Supplementary Note: Residue Replacements in a Nanobody Against a DUF503 Domain-Containing Protein

The surface considered here is a patch of strands and loops on a DUF503 domain-containing protein from Syntrophomonadaceae; the sequence shown may be one domain of it. The strands contribute H7, E9, F11, R51 and the run E85, I86, I87, G88, L89 and N90, while nearby loops add P13, Y14, W49 and Q50. The patch therefore mixes greasy side chains (F11, I87, L89) with acids (E9, E85) and one strongly basic residue (R51). Structures and outcomes alike are computed by a structure prediction model; no assay has measured any of them.

Target sequence: MYVIYGHCELFLPYAANLKDKRMVIRSILDRLKKRINISALEIKYQDLWQRSMLGFAAVAASQTDLNLIREAVRSTLDLHLSEAEIIGLNFDIIPIISD

The binder is a nanobody, numbered sequentially along the chain shown rather than by an antibody scheme. Each candidate carries one replacement, made in the incumbent, meaning the best design so far. The first incumbent is the starting design, whose placement on the target is too uncertain for its contacts to be read.

Starting binder sequence: QVQLQESGGGLVQAGGSLRLSCAASGNISNALFLGWYRQAPGKERELVASIYRGTKLKYADSVKGRFTISRDNAKNTVYLQMNSLKPEDTAVYYCAAELKRPTPGNPGLYHLEEYWGQGTQVTVSS

Predicted structure:
């Protein structure tokens, strides 16, 4: 059993104000939460209209679940590439309950 | 490291033209984003024109058809040609670059380096 967590830095080349950015970020987060059981939110750059950092965390029961979570995050971001460029996407894994 | 220096600002009568230049001390030919911003007194800074991924141009609605962004990679310089200037174009104009760099020690991970010029004043009299 694992905790998978991470962050994604985004650049939004066409956002002209905070409202434009927040609409894009809300769309990404809402889609991600529909696809998988994950905690996700904007964790940095809330006051900047062309930058965002999303943070996320989930519990995974298996290697298969880890792969599904990574793929869901990546594919959700890929669906929004016309609006937000992925600058970096980082995952980390903590084993839990090994006994 | 990149330093950006704007030039070409000044006082001009309404209907006139100016060409702003932004000279870079480092290579910006592979910049993810090159942009011109402006800030009038008491207003928020706004994006005026941009080049994204080297080829995708975008303009604020208020300047479409009047302003043109371009660049000269050999001179490492970004330009803003401003035609049919109006008093509401009066502002400090800033050049900005966003460079996507590999993150040391993390293969396949990147970060943004953001560079700004000091600004050049454009004043349009009626």
């Amino acid at each position: 059993m694992y905790v998978i967590y991470g962050h994604c830095e985004l650049f939004l080349p066409y956002a002209a104000n905070l409202k434009d950015k927040r609409m894009v970020i809300r769309s990404i987060l809402d889609r991600l939460k529909k696809r998988i059981n994950i905690s996700a939110l904007e964790i940095k750059y809330q006051d900047l209209w062309q930058r965002s950092m999303l943070g996320f965390a989930a519990v995974a029961a298996s290697q298969t679940d880890l792969n599904l979570i990574r793929e869901a995050v990546r594919s959700t971001l890929d669906l929004h590439l016309s609006e937000a460029e992925i600058i970096g996407l980082n995952f980390d894994i903590i084993p839990i309950i090994s006994d | 490291q990149v330093q950006l220096q704007e030039s070409g600002g000044g006082l001009v009568q309404a209907g006139g033209s100016l060409r702003l230049s932004c000279a870079a001390s480092g290579n910006i030919s592979n910049a993810l984003f090159l942009g011109w911003y402006r800030q009038a007194p008491g207003k928020e800074r706004e994006l005026v024109a941009s080049i994204y991924r080297g080829t995708k141009l975008k303009y604020a609605d208020s300047v479409k058809g009047r302003f043109t962004i371009s660049r000269d990679n050999a001179k490492n310089t970004v330009y803003l040609q401003m035609n049919s200037l109006k008093p509401e174009d009066t502002a400090v104009y800033y050049c900005a670059a966003e460079l996507k760099r590999p993150t040391p020690g993390n293969p396949g991970l990147y970060h943004l380096e953001e560079y700004w010029g000091q600004g050049t004043q454009v004043t349009v009299s009626s």

1. The first candidate is L112I, in CDR3. The L112I variant's predicted binding to the target underperforms the incumbent's, so the starting design stays. Neither leucine nor isoleucine has a reliably placed set of contacts here. The two side chains are equally greasy and differ only in where they branch, so shape may matter at this position, but the contacts cannot confirm it.

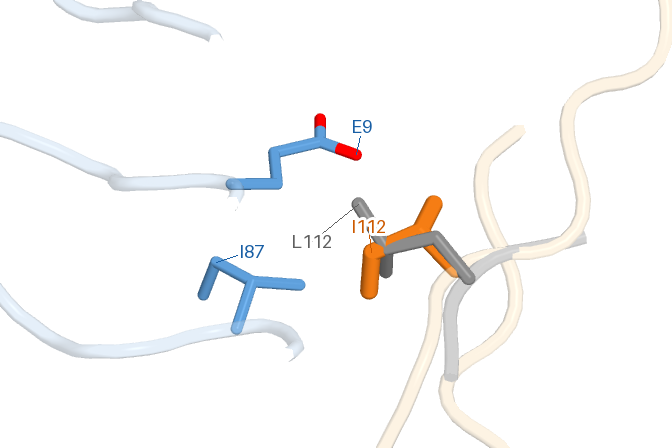
Close-up of L112I, with the old binder laid onto the new pose: the old side chain is gray, the new one orange, and target residues E9 and I87 are blue. The close-ups each come from a single predicted structure, whose polar contacts are dashed; the text counts only contacts that most of the models share.

2. The next candidate is F33S, in CDR1. Given F33S, the variant is expected to fall short of the incumbent in binding the target, and the starting design is kept. The replacement exchanges a large aromatic ring for a small polar side chain. Losing that greasy surface is a plausible cause, though neither version's pose is dependable enough to show what residue 33 meets on the target.

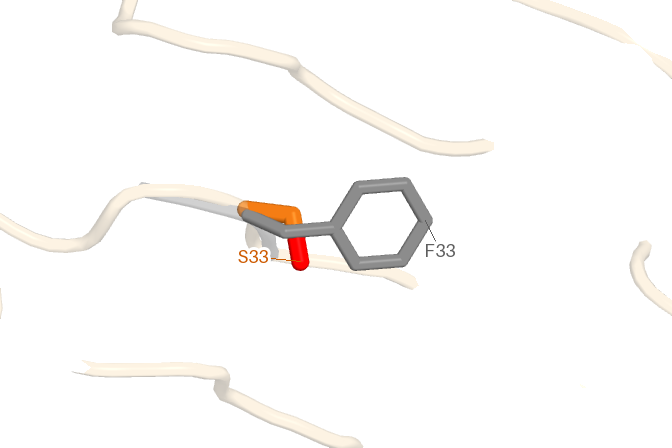
Close-up of F33S, with the old binder laid onto the new pose; no target residue lies close enough to be drawn.

3. In CDR2, the candidate is Y52R. Predicted binding by the Y52R variant trails that of the incumbent, which remains the starting design. Here an aromatic side chain gives way to a long, positively charged one. The target has acids that could in principle welcome a positive charge, but no trustworthy contact is seen for either residue, so the result goes unexplained.

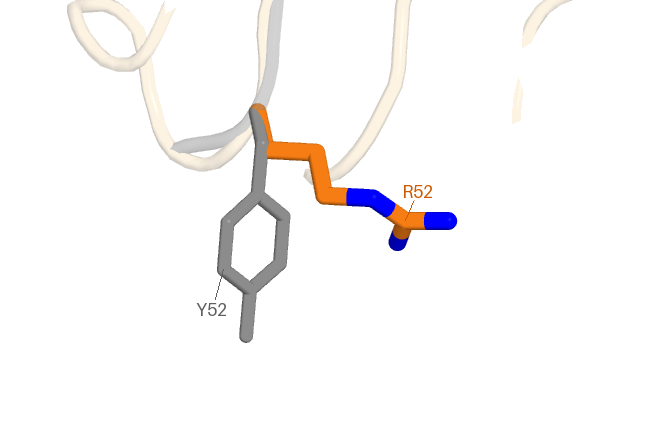
Close-up of Y52R, with the old binder laid onto the new pose; no target residue lies close enough to be drawn.

4. Returning to CDR3, the candidate is Y110L. Modeling suggests that, upon Y110L, the binder loses affinity for the target; the starting design again carries forward. Leucine stays greasy but lacks tyrosine's ring and hydroxyl. Either loss could matter, and with both poses uncertain the contacts do not say which.

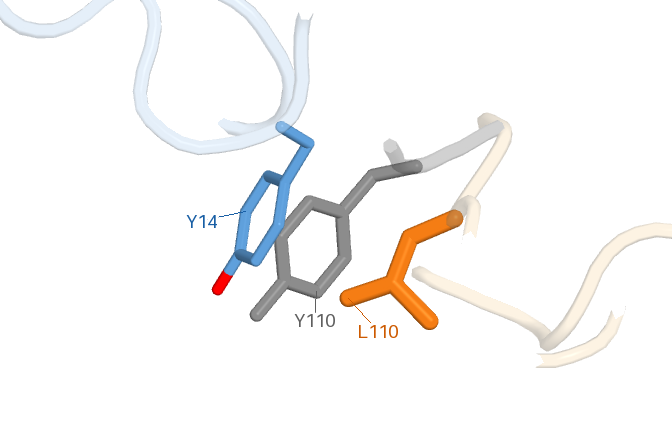
Close-up of Y110L, with the old binder laid onto the new pose and target residue Y14 drawn.

5. The candidate R101E reverses a charge in CDR3. The R101E variant's predicted binding to the target outperforms the incumbent's, and R101E becomes the new incumbent. The binder's placement can now be read, yet E101 itself holds no lasting contact with the target. The contacts therefore do not explain the gain; any benefit from the changed charge would have to be indirect.

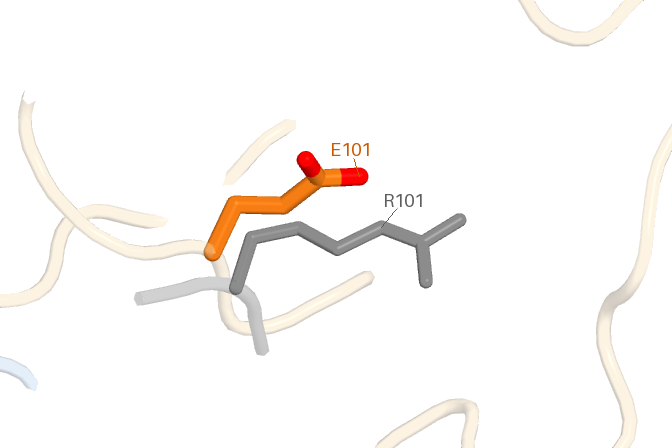
Close-up of R101E; no target residue lies close enough to be drawn.

6. Built on R101E, the candidate Y110N revisits CDR3 position 110. Given Y110N, the variant is expected to surpass the incumbent in binding the target, and it takes over as incumbent. Y110 rests against the target's I87, whereas N110 only grazes I87 and G88. Elsewhere, the binder's Y52 now lies against the target's Y14, the K58 side chain hydrogen-bonds to the backbone of Y14, and the backbone of L112 hydrogen-bonds to E9. In exchange, F33 leaves P13 and K58 gives up its broader contact with Y14. The gain may come from this rearrangement rather than from N110's own slight contact.

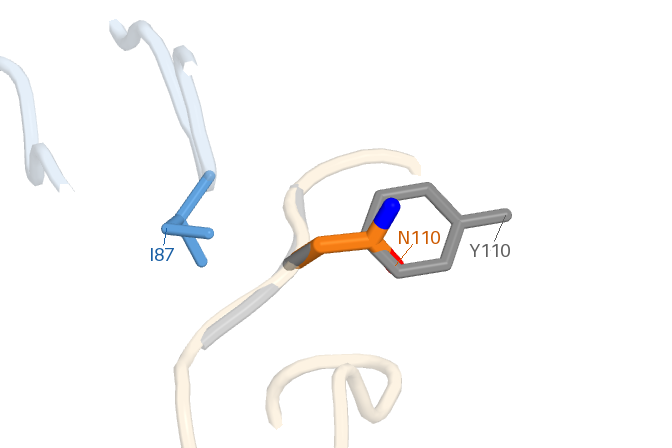
Close-up of Y110N, with target residue I87 drawn.

7. Next door in CDR3, the candidate is H111T. Predicted binding by the H111T variant trails that of the incumbent by a wide margin, so the R101E/Y110N design stays. H111 makes only light contact with the target's E9 and I87, and with threonine the binder no longer has a dependable placement. Threonine is smaller and has no ring, which may leave this spot poorly filled, although such light contacts hardly account for so large a drop.

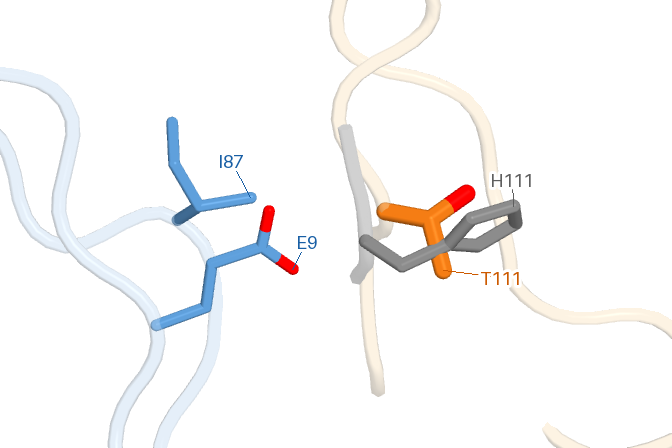
Close-up of H111T, with target residues E9 and I87 drawn.

8. The candidate L109T changes a CDR3 leucine that lies against the target's G88, L89 and N90. Modeling suggests that, upon L109T, the binder loses a great deal of affinity for the target, and the incumbent is unchanged. No reliable pose remains with T109. Threonine is smaller and more polar than leucine, so it probably offers less greasy surface to this strand.

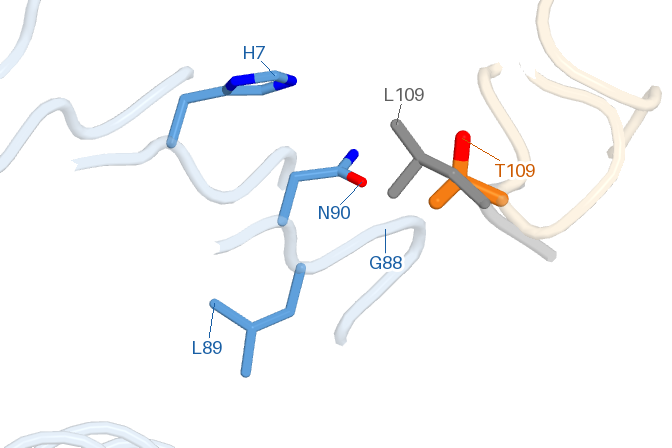
Close-up of L109T, with target residues H7, G88, L89 and N90 drawn.

9. Near the end of CDR3, the candidate is E114L. The E114L variant's predicted binding to the target falls far below the incumbent's, and the replacement is dropped. E114 lightly touches the target's R51, its opposite in charge. Leucine cannot answer that positive charge, a likely reason for the loss, and the variant's pose can no longer be trusted.

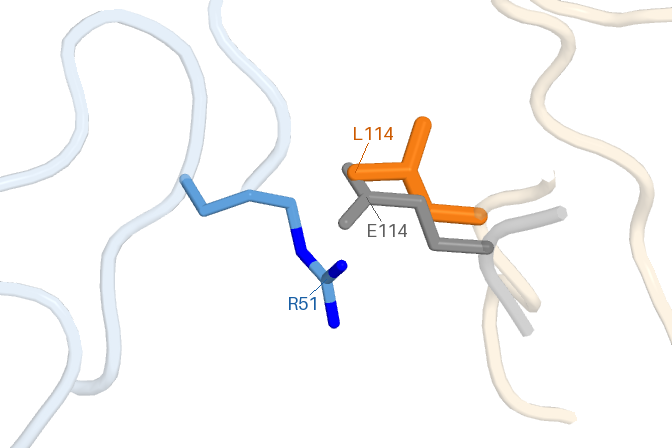
Close-up of E114L, with target residue R51 drawn.

10. The candidate K100G strips a CDR3 residue of its side chain. Given K100G, the variant is expected to fall well short of the incumbent in binding the target, so K100 is retained. That lysine forms a salt bridge with the target's E85 and also lies along I87. Glycine can supply neither the charge nor the length, which fits the large loss and the absence of a dependable pose.

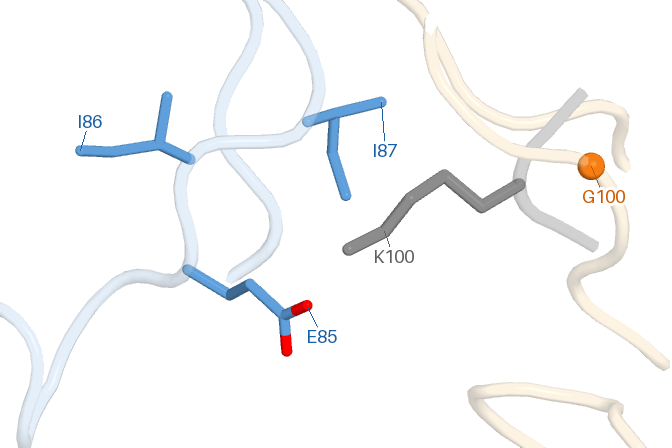
Close-up of K100G, with the variant laid onto the earlier design's pose and target residues E85, I86 and I87 drawn.

11. Position 110 is tested again with the candidate N110Q. Predicted binding by the N110Q variant resembles that of the incumbent, which stays as it is. N110 brushes I87 and G88; Q110 does the same and adds a faint touch to E9. Both side chains end in the same polar amide, so the extra length appears to matter little.

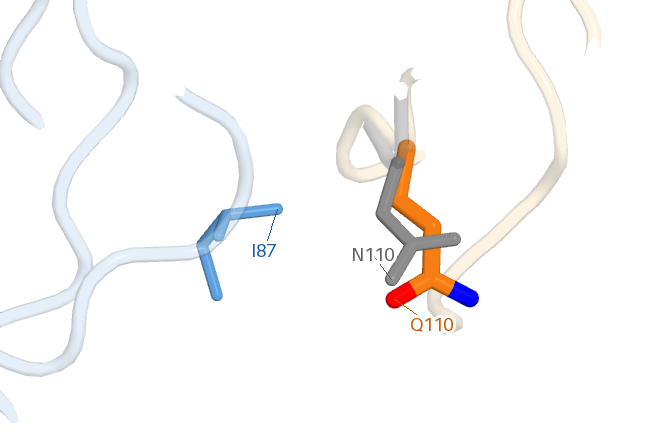
Close-up of N110Q, with target residue I87 drawn.

12. The candidate H111F places a different aromatic ring at CDR3 position 111. Modeling suggests that, upon H111F, the binder loses much of its affinity for the target, and H111 remains. The histidine's light contacts with E9 and I87 give way to a pose too uncertain to interpret. Phenylalanine keeps a ring but not histidine's polarity, which may be poorly suited to a spot beside an acid.

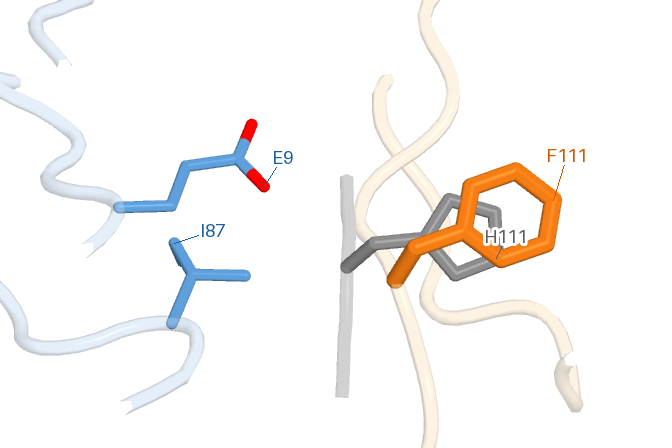
Close-up of H111F, with the variant laid onto the earlier design's pose and target residues E9 and I87 drawn.

13. In CDR2, the candidate is R53T. The R53T variant's predicted binding to the target underperforms the incumbent's by a wide margin, and R53 is kept. This arginine forms a salt bridge with the target's E85. Threonine is shorter and uncharged, so losing that pairing is the likeliest explanation; no trustworthy pose remains.

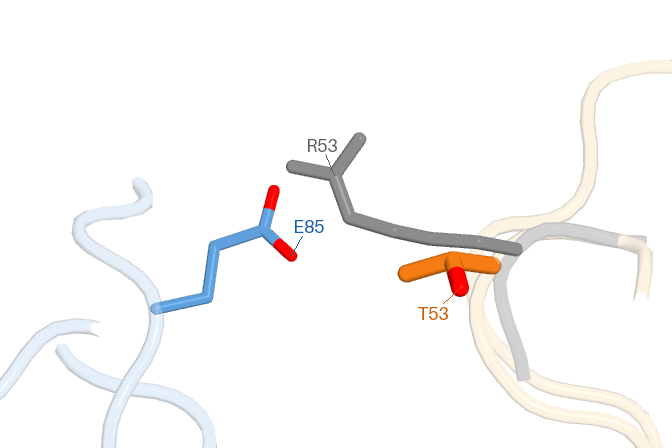
Close-up of R53T, with the variant laid onto the earlier design's pose and target residue E85 drawn.

14. The candidate N110F puts a fully greasy ring at position 110. Given N110F, the variant is expected to fall short of the incumbent in binding the target, so N110 stays. F110 lies more fully against I87 than the asparagine does. More contact here does not bring better predicted binding, perhaps because this position favors a polar side chain.

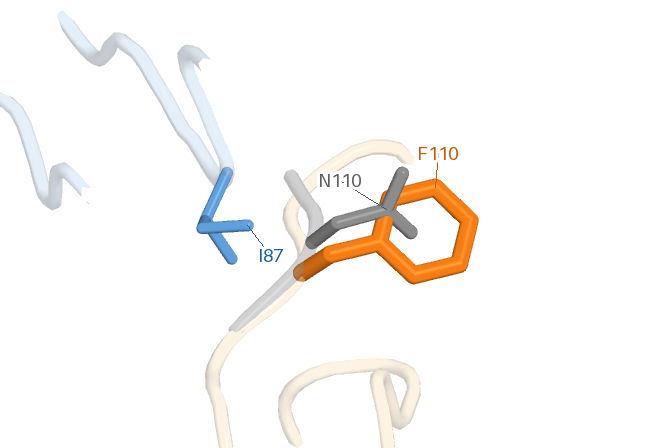
Close-up of N110F, with target residue I87 drawn.

15. At the start of CDR3, the candidate E98F swaps an acid for an aromatic ring. Predicted binding by the E98F variant surpasses that of the incumbent by a wide margin, and E98F joins R101E/Y110N in the new incumbent. Both E98 and F98 lie against the target's F11, but phenylalanine meets that ring with a greasy surface of its own, likely a better match than a charged group. Other contacts return or appear as well: F33 against P13, K58 against Y14, and K100 along E85.

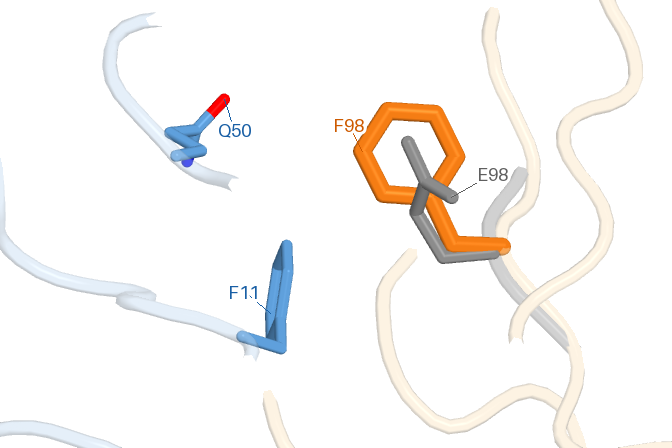
Close-up of E98F, with target residues F11 and Q50 drawn.

16. Made in this improved design, the candidate L109G revisits CDR3 position 109. Modeling suggests that, upon L109G, the binder loses affinity for the target, and the incumbent stands. L109 covers G88, L89 and N90, whereas G109 only skims N90, and K100 loses its contact along E85. Removing the greasy side chain probably costs most of the cover over this strand.

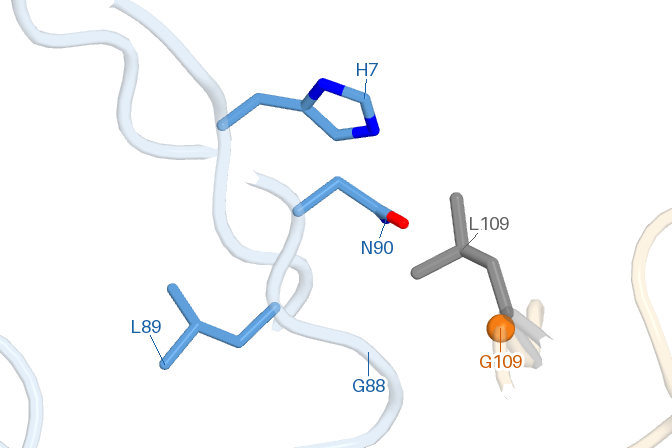
Close-up of L109G, with target residues H7, G88, L89 and N90 drawn.

The overall best design is therefore the one carrying R101E/Y110N/E98F. It is predicted to bind far better than the starting design, through an interface the model places with confidence.

Final binder sequence: QVQLQESGGGLVQAGGSLRLSCAASGNISNALFLGWYRQAPGKERELVASIYRGTKLKYADSVKGRFTISRDNAKNTVYLQMNSLKPEDTAVYYCAAFLKEPTPGNPGLNHLEEYWGQGTQVTVSS

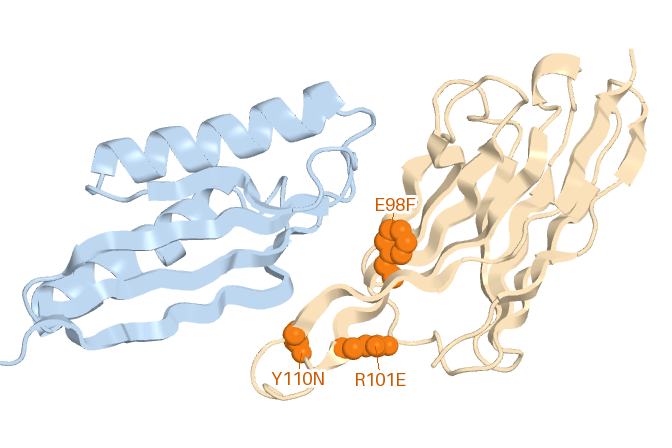
The whole final complex, with the target in pale blue, the binder in pale orange, and the side chains that differ from the start as orange spheres.

What this target wants from a binder, as far as the predictions show, is greasy cover around F11 and along the G88 to N90 strand, with charges matched to E85 and R51. At position 98, an aromatic ring against F11 is favored over an acid. In the final model, L32, F33 and Y52 also surround F11. Replacing F33 with serine or Y52 with arginine is unfavorable, but both were tried before the pose could be read, and L32 is untested. Position 109 favors leucine; threonine and glycine both lose predicted binding.

The acid E85 calls for positive charge, supplied by R53 and K100, and the predictions disfavor removing either. R51 calls for the opposite: E114 forms a salt bridge with it in the final model, and leucine there is strongly disfavored.

Position 110 favors a polar amide, with asparagine and glutamine about equal and phenylalanine worse. Tyrosine also trails asparagine, and leucine trails tyrosine in the starting design. Histidine is best kept at 111, where neither threonine nor phenylalanine substitutes for it, and leucine at 112 is preferred to isoleucine, for reasons the contacts leave open. Glutamate is favored over arginine at 101 without touching the target, a reminder that not every predicted gain can be traced to a contact.